# Designing an antibody Fv against a NinB family recombinase

The target was a NinB family recombinase from Enterobacterales.

Target sequence: MSMNKDGIRLHKSNFYAIGQQIQPMLESGDCYRLIIKPWKDKRSLSQNSLLWMWNSDVASAVNHHSESKLTEEDLHEFLKDMFCPAKPVTVLGETKMVKSTKLLDTEEMTFYLRRIEVWCAERGIKLRIPANSEYHSKGHDHV

Starting Fv, with VH and VL each numbered sequentially: VH: EVQLVESGGGLVQPGGSLRLSCAASGFTISNYNIHWVRQAPGKGLEWVAATIPSDGFQTYADSVKGRFTISADTSKNTAYLQMNSLRAEDTAVYYCARLDREKTFALDYWGQGTLVTVSS VL: DIQMTQSPSSLSASVGDRVTITCRASQSIGSDLAWYQQKPGKAPKLLIYSASSLQSGVPSRFSGSRSGTDFTLTISSLQPEDFATYYCQQLYYGYTFGQGTKVEIK

Predicted structure:
């Protein structure tokens, strides 16, 4: 069995062939979890993926400087507290202000990432910009 | 009027020490970052150090790390550069400048500089 | 470290000429680049911030642009007061300057 980490493109034209690949696996008696998602061509690195890469970069820099053992999740909470705008969330009639990066639209996420970028630049923390990221090539640059 | 005035430059022997001051007026240094940039005679600009006066964070160029200490006294609206173990290659005009973190994110105002000469 | 390669190191131009100066960053820095002007015996003066934004009080003949990691300062019509040395600086990590470009009268 050889499953591509990026998945196999499922289409009506290859359904039978995929079934033939799967059938021997099932005859072994093993059970598997099948996940079917809408196919999407390879894309640039998402803002959320870049955010978590930067949480990791910041954690590494802080841990080196302070000889600490903070996780990327610790930095996610720390940076959210500093830079993430609070948004109203209503649950069963109750409204509360919540800081969650999941609630940010594309423009708000770009602004949030920029605040992290500036904060890091001031403190000599190097942030990675992978080749497949559009962060420096789009939405962020002034033209 | 935004002003930065450096002082404390002079002639010093190799291995010596000197403290530079950067007196700020027309703005509050705790709202900005303060940088030192130097320029050797006939040469280009070289970044030296920066401080965030509001929390005291400090960064240094590798060429001066361990020898120079940047600091700020917000009650005097003044930044400092303590230079120890001075070498001939530290001979330069030393500028202080402020970084506007909110609008420009650049060194928008500079002092006129103070000359440090390290020579036997 | 992020290196800033500035070119040319010097140029000769006449009043009225269009002058173009280039900086290339050794890695992506976004638009965290500033341009400064320095006249002999004087402190540097900020011209352009964020790669392309004109600082208050700077004449509109100065402009900046970015293409990837290549940054350009343009003086559309050189004036007598523009004969100076120009520096770029990246502010993404380590605040490094380019080596400078001396603009001289032809």

All structures and binding effects described here were inferred by computation rather than observed in experiments.

## 1. VL p.Gly30Gln

VL Gly30, in CDR-L1, formed a backbone hydrogen bond with target His136. With glutamine here, predicted affinity decreased, and the starting design remained the parent.

Gln30 hydrogen-bonded to target Glu117 and lay against Ile129 and Tyr135, while VL Tyr92 also reached Ile129. However, His136 lost its contacts with VL residues 28, 30, 66 and 92. Making room for a side chain probably disrupted a network worth more than the new contacts.

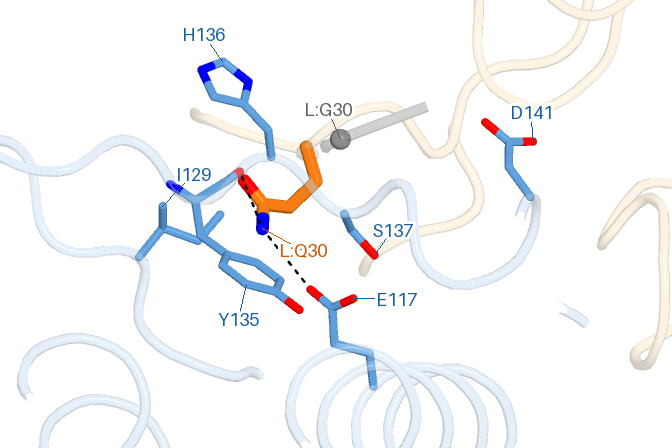
VL p.Gly30Gln near target Glu117, Ile129, Tyr135 and His136, with the old residue in gray, the new side chain in orange and target residues in blue. The close-ups each come from a single predicted structure, whose polar contacts are dashed; the text counts only contacts that most of the models share.

## 2. VH p.Asp55Asn

VH Asp55, in CDR-H2, formed a salt bridge with target Arg123. The asparagine mutant was expected to be a much weaker binder and was set aside.

It could not be placed reliably on the target. Asparagine is close to aspartate in size and shape but has no charge, which suggested that Arg123 needed a negative partner here.

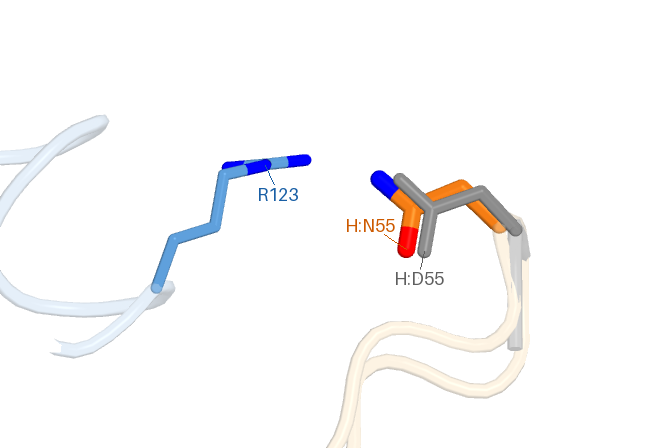
VH p.Asp55Asn beside target Arg123, with the mutant overlaid on the parent's pose.

## 3. VH p.Phe57Leu

VH Phe57, also in CDR-H2, rested against target Arg123. Replacing it with leucine was predicted to be very harmful, so phenylalanine stayed.

The Fv adopted a different pose, with Leu57 touching target Asn14, Ala17 and Ile18. An aromatic face can support arginine's flat, charged end in a way that branched leucine cannot, and losing that support may have destabilized the original arrangement.

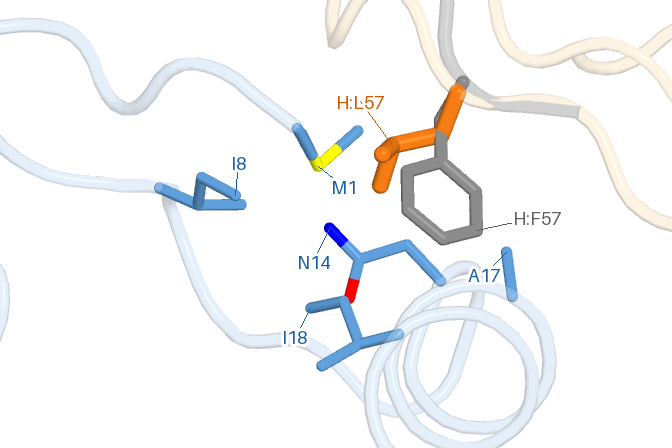
VH p.Phe57Leu near target Asn14, Ala17 and Ile18, with the parent overlaid on the mutant's pose.

## 4. VL p.Tyr95Pro

VL Tyr95, in CDR-L3, hydrogen-bonded to the backbone of target Ala121, a helical residue. Proline was expected to hurt badly and was not kept.

No dependable model of the complex emerged. Proline lacks tyrosine's reach and hydroxyl group, and it also constrains the backbone. The missing bond, a distorted loop or both could have been responsible.

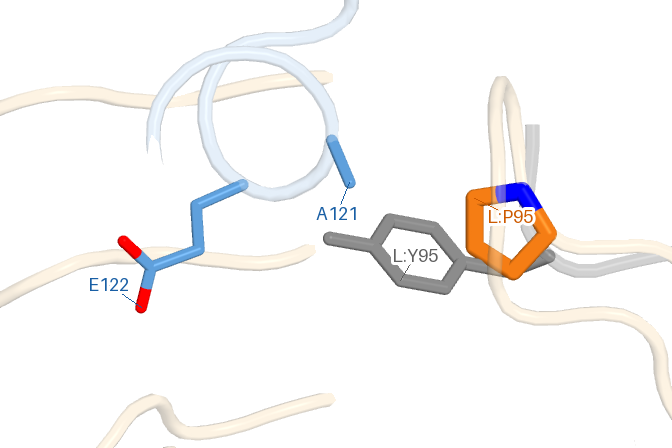
VL p.Tyr95Pro near target Ala121 and Glu122, with the mutant overlaid on the parent's pose.

## 5. VH p.Phe105Ala

VH Phe105, in CDR-H3, covered Val118 and Ala121 on a target helix. Predicted affinity decreased sharply with alanine, leaving the parent unchanged.

The mutant's position on the target was uncertain. Alanine's methyl group was probably too short to cover this nonpolar patch, where burying surface away from water could help hold the complex together.

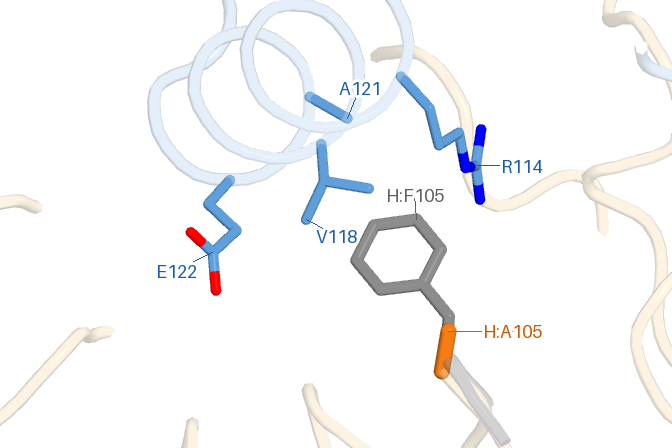
VH p.Phe105Ala near target Val118 and Ala121, with the mutant overlaid on the parent's pose.

## 6. VH p.Ile52Phe

VH Ile52, in CDR-H2, sat against target Glu122 and Arg123. The phenylalanine mutant was expected to be a weaker binder and was dropped.

Phe52 touched only Arg123. VH Asn33 switched its hydrogen bond from the side chain of Glu122 to the backbone, and VH Phe57 gained contact with target His65 and Ile125. Meanwhile, VH Thr59 lost Arg123 and VL Gln27 lost its bond to target Lys126. The larger ring seemed to unsettle its neighbors more than it improved the fit.

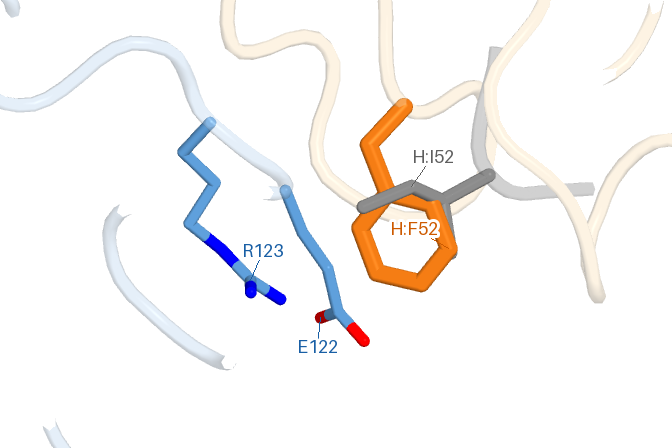
VH p.Ile52Phe beside target Glu122 and Arg123.

## 7. VL p.Tyr92Gly

VL Tyr92, in CDR-L3, lay against target Glu117 and His136 and hydrogen-bonded to the backbone of Leu127. Glycine was predicted to be very harmful and was not adopted.

The prediction gave no trustworthy binding arrangement. Tyrosine's ring and hydroxyl had linked several stretches of the target, and removing the side chain likely left a gap between them.

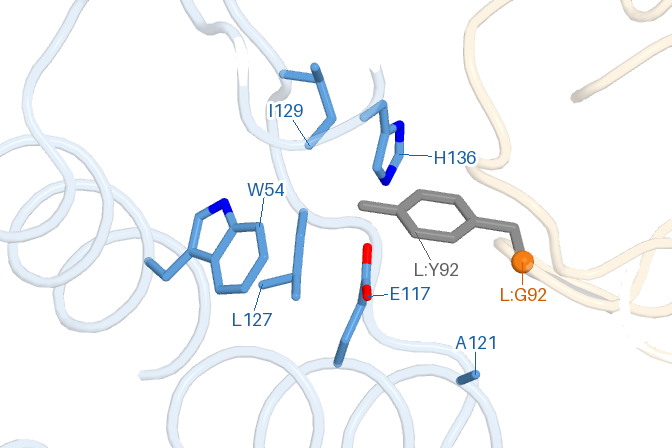
VL p.Tyr92Gly near target Glu117, Leu127 and His136, with the mutant overlaid on the parent's pose.

## 8. VH p.Phe57His

This change replaced VH Phe57, the ring against target Arg123, with histidine. It was expected to hurt severely, and the parent was retained.

The Fv had no well-defined placement. Histidine is aromatic but smaller and more polar than phenylalanine. Taken with the leucine mutant, this suggested that the position needed a ring that was both broad and nonpolar.

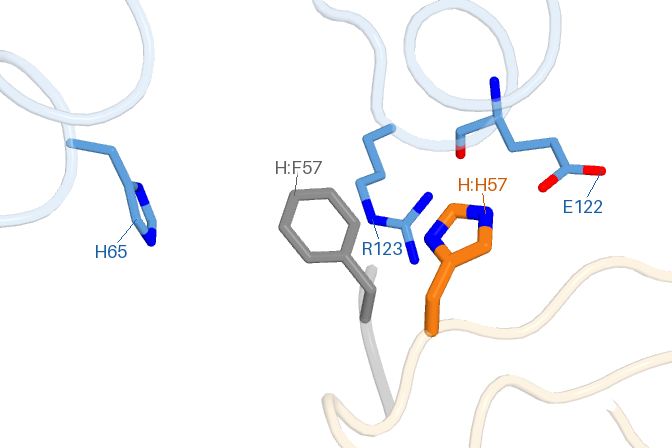
VH p.Phe57His near target His65, Glu122 and Arg123.

## 9. VL p.Gln27Tyr

VL Gln27, in CDR-L1, hydrogen-bonded to Lys126 in a target loop. With tyrosine, predicted affinity increased, and this mutant became the parent.

Tyr27 lay along Lys126 and hydrogen-bonded to the backbone of target Ile129. Lysine has a long hydrocarbon stem that suits an aromatic neighbor. Tyrosine probably gained by using that surface while also securing the loop through its backbone.

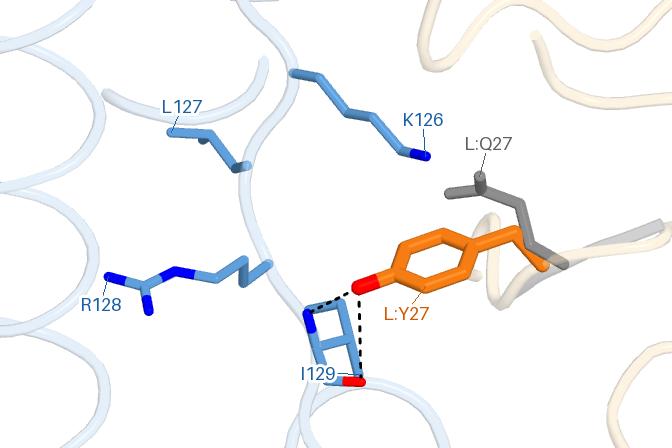
VL p.Gln27Tyr beside the target stretch from Lys126 to Ile129.

## 10. VH p.Asp55His

In the new parent, VH Asp55 still formed its salt bridge with target Arg123. The histidine mutant was expected to be a far weaker binder and was discarded.

Its complex could not be modelled with confidence. Histidine, like asparagine, can form hydrogen bonds but offers no negative charge. Both results pointed to the salt bridge, although histidine's bulk may have added to the cost.

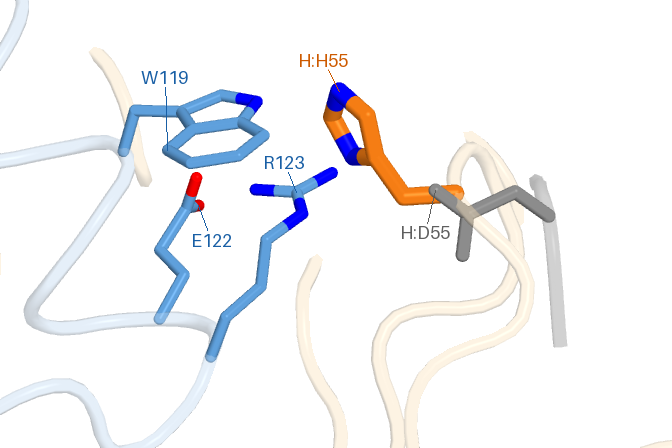
VH p.Asp55His near target Trp119, Glu122 and Arg123, with the mutant overlaid on the parent's pose.

## 11. VL p.Tyr92Ser

Serine replaced VL Tyr92, which touched target Glu117 and His136 and bonded to the Leu127 backbone. Predicted affinity decreased steeply, so tyrosine was kept.

As with glycine, the binding arrangement was unresolved. Serine has a hydroxyl but holds it close to the backbone. The site apparently needed the ring, both to fill space and to carry that group far enough.

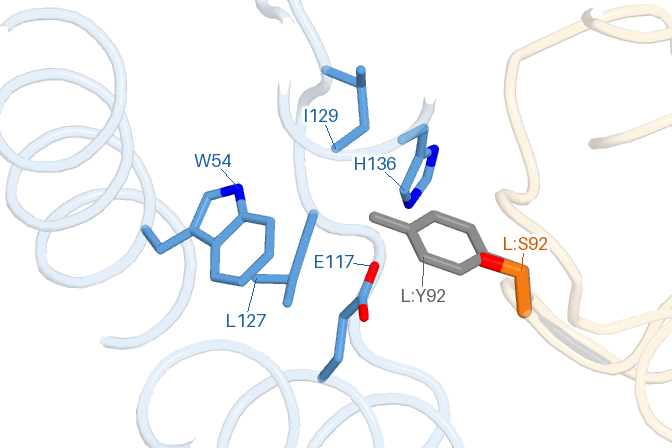
VL p.Tyr92Ser near target Glu117, Leu127 and His136, with the mutant overlaid on the parent's pose.

## 12. VL p.Ser28His

VL Ser28, in CDR-L1, touched target Ile129 and hydrogen-bonded to His136. Histidine was predicted to be harmful and was not carried forward.

His28 kept the Ile129 contact but lost the bond to His136, and neighboring VL Tyr27 lost its bond to the Ile129 backbone. A small polar residue probably fitted this space better, leaving its neighbor undisturbed.

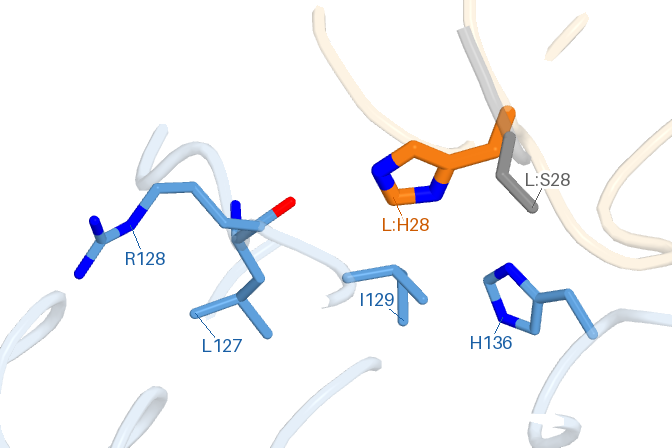
VL p.Ser28His near target Leu127, Arg128, Ile129 and His136.

## 13. VL p.Asp32Trp

VL Asp32, in CDR-L1, formed a salt bridge with target Arg114, though it also lay near the like charge of Glu117. Tryptophan was expected to hurt greatly, and aspartate stayed.

The pose shifted. Trp32 hydrogen-bonded to target Glu117 and Ser137 and pressed against Glu117, Val118 and Ala121, while VL Tyr92 gained Ile129. Along with the salt bridge, the mutant lost the contact of VH Thr59 with Arg123 and the bonds from VL Tyr27 to Ile129 and VL Ser28 to His136. The missing charge and added bulk likely outweighed any relief from repulsion.

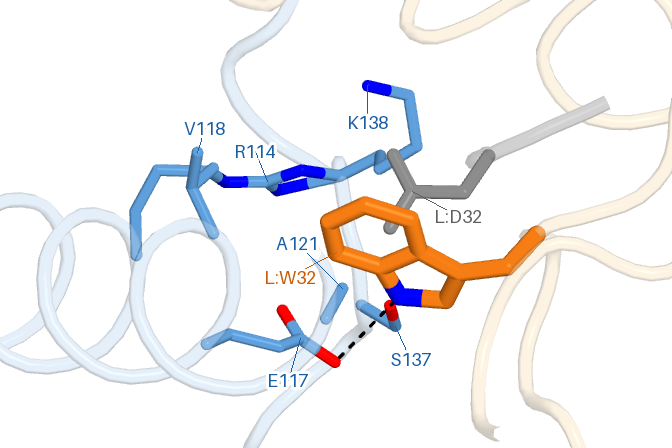
VL p.Asp32Trp among target Arg114, Glu117, Val118, Ala121 and Ser137.

## 14. VH p.Phe105Leu

VH Phe105 still covered target Val118 and Ala121. The leucine mutant was expected to be a stronger binder and became the parent, carrying VL p.Gln27Tyr with it.

Leu105 touched only Val118, and VH Arg101 lost its packing against target Glu122 while keeping their salt bridge. These contacts did not explain the gain. Possibly leucine fitted the helix more comfortably than a rigid ring while supplying the nonpolar bulk that alanine lacked.

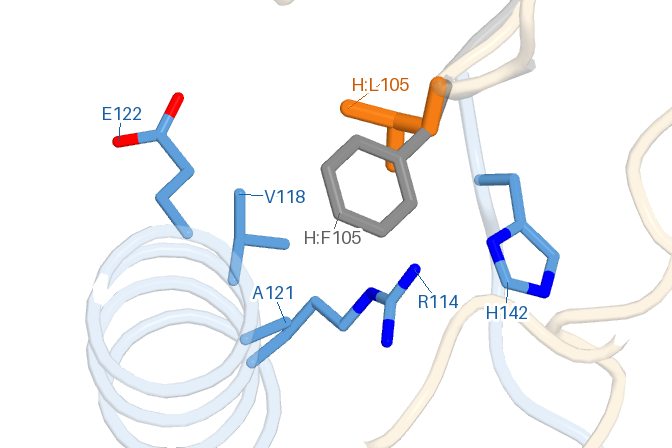
VH p.Phe105Leu near target Val118, Ala121 and Glu122.

## 15. VH p.Arg101His

VH Arg101, in CDR-H3, formed a salt bridge with target Glu122 and sat near the positive charge of Arg123. Histidine was predicted to be harmful, so the parent stood.

His101 hydrogen-bonded to Glu122 and rested against it. Because histidine is mostly uncharged at neutral pH, this suggested that attraction to Glu122 mattered more than repulsion from Arg123.

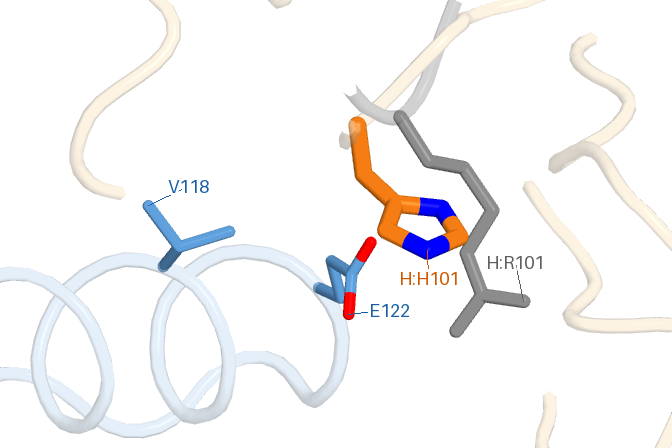
VH p.Arg101His beside target Val118 and Glu122.

## 16. VH p.Phe57Leu

Leucine was tried again at VH Phe57, which in this parent touched target His65 as well as Arg123. Predicted affinity decreased greatly, and the change was not kept.

The Fv again took a different pose, with Leu57 against target Ile8, Ala17 and Gln21. The gains elsewhere apparently had not reduced its dependence on this ring.

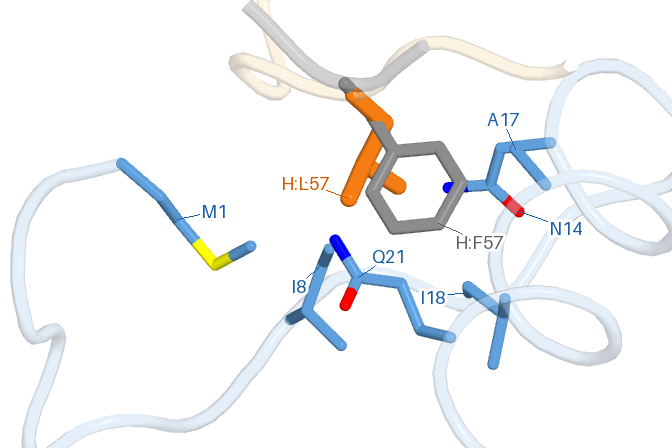
VH p.Phe57Leu near target Ile8, Ala17 and Gln21, with the parent overlaid on the mutant's pose.

## The best design and what the predictions favored

The best design carried VL p.Gln27Tyr and VH p.Phe105Leu. It was expected to be a stronger binder than the starting Fv, and its interface was modelled with confidence.

Final sequence: VH: EVQLVESGGGLVQPGGSLRLSCAASGFTISNYNIHWVRQAPGKGLEWVAATIPSDGFQTYADSVKGRFTISADTSKNTAYLQMNSLRAEDTAVYYCARLDREKTLALDYWGQGTLVTVSS VL: DIQMTQSPSSLSASVGDRVTITCRASYSIGSDLAWYQQKPGKAPKLLIYSASSLQSGVPSRFSGSRSGTDFTLTISSLQPEDFATYYCQQLYYGYTFGQGTKVEIK

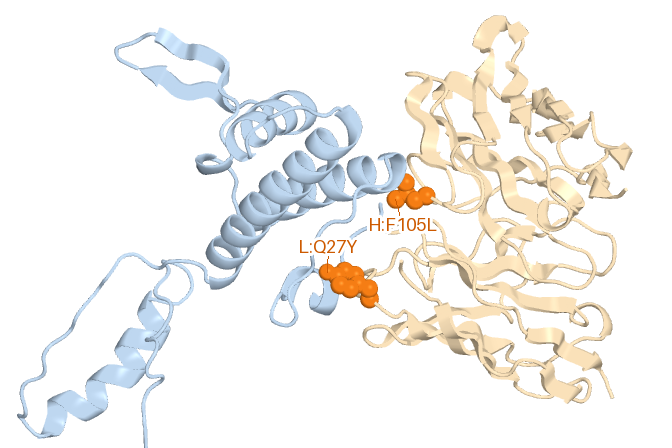
The final complex, with the target in pale blue, the Fv in pale orange and side chains that differ from the start as orange spheres.

On the target's helical surface, the predictions favored complementary charges: VH Asp55 for Arg123, VH Arg101 for Glu122 and VL Asp32 for Arg114. They also favored a broad nonpolar ring at VH 57 against Arg123, with the more compact VH Ile52 nearby. Over target Val118, a medium-sized hydrophobic residue at VH 105 did best, with leucine ahead of phenylalanine and alanine far behind.

From the light chain, the predictions favored tyrosines at VL 27, 92 and 95, able to reach the target backbone at Ile129, Leu127 and Ala121, respectively. Around target His136, they favored the small VL Ser28 and Gly30.

The changes to avoid, by these predictions, were neutralizing the salt bridges, replacing the rings at VH 57, VL 92 or VL 95 with smaller residues, and adding bulk at VH 52 or VL 28, 30 and 32, where larger side chains cost their neighbors established contacts.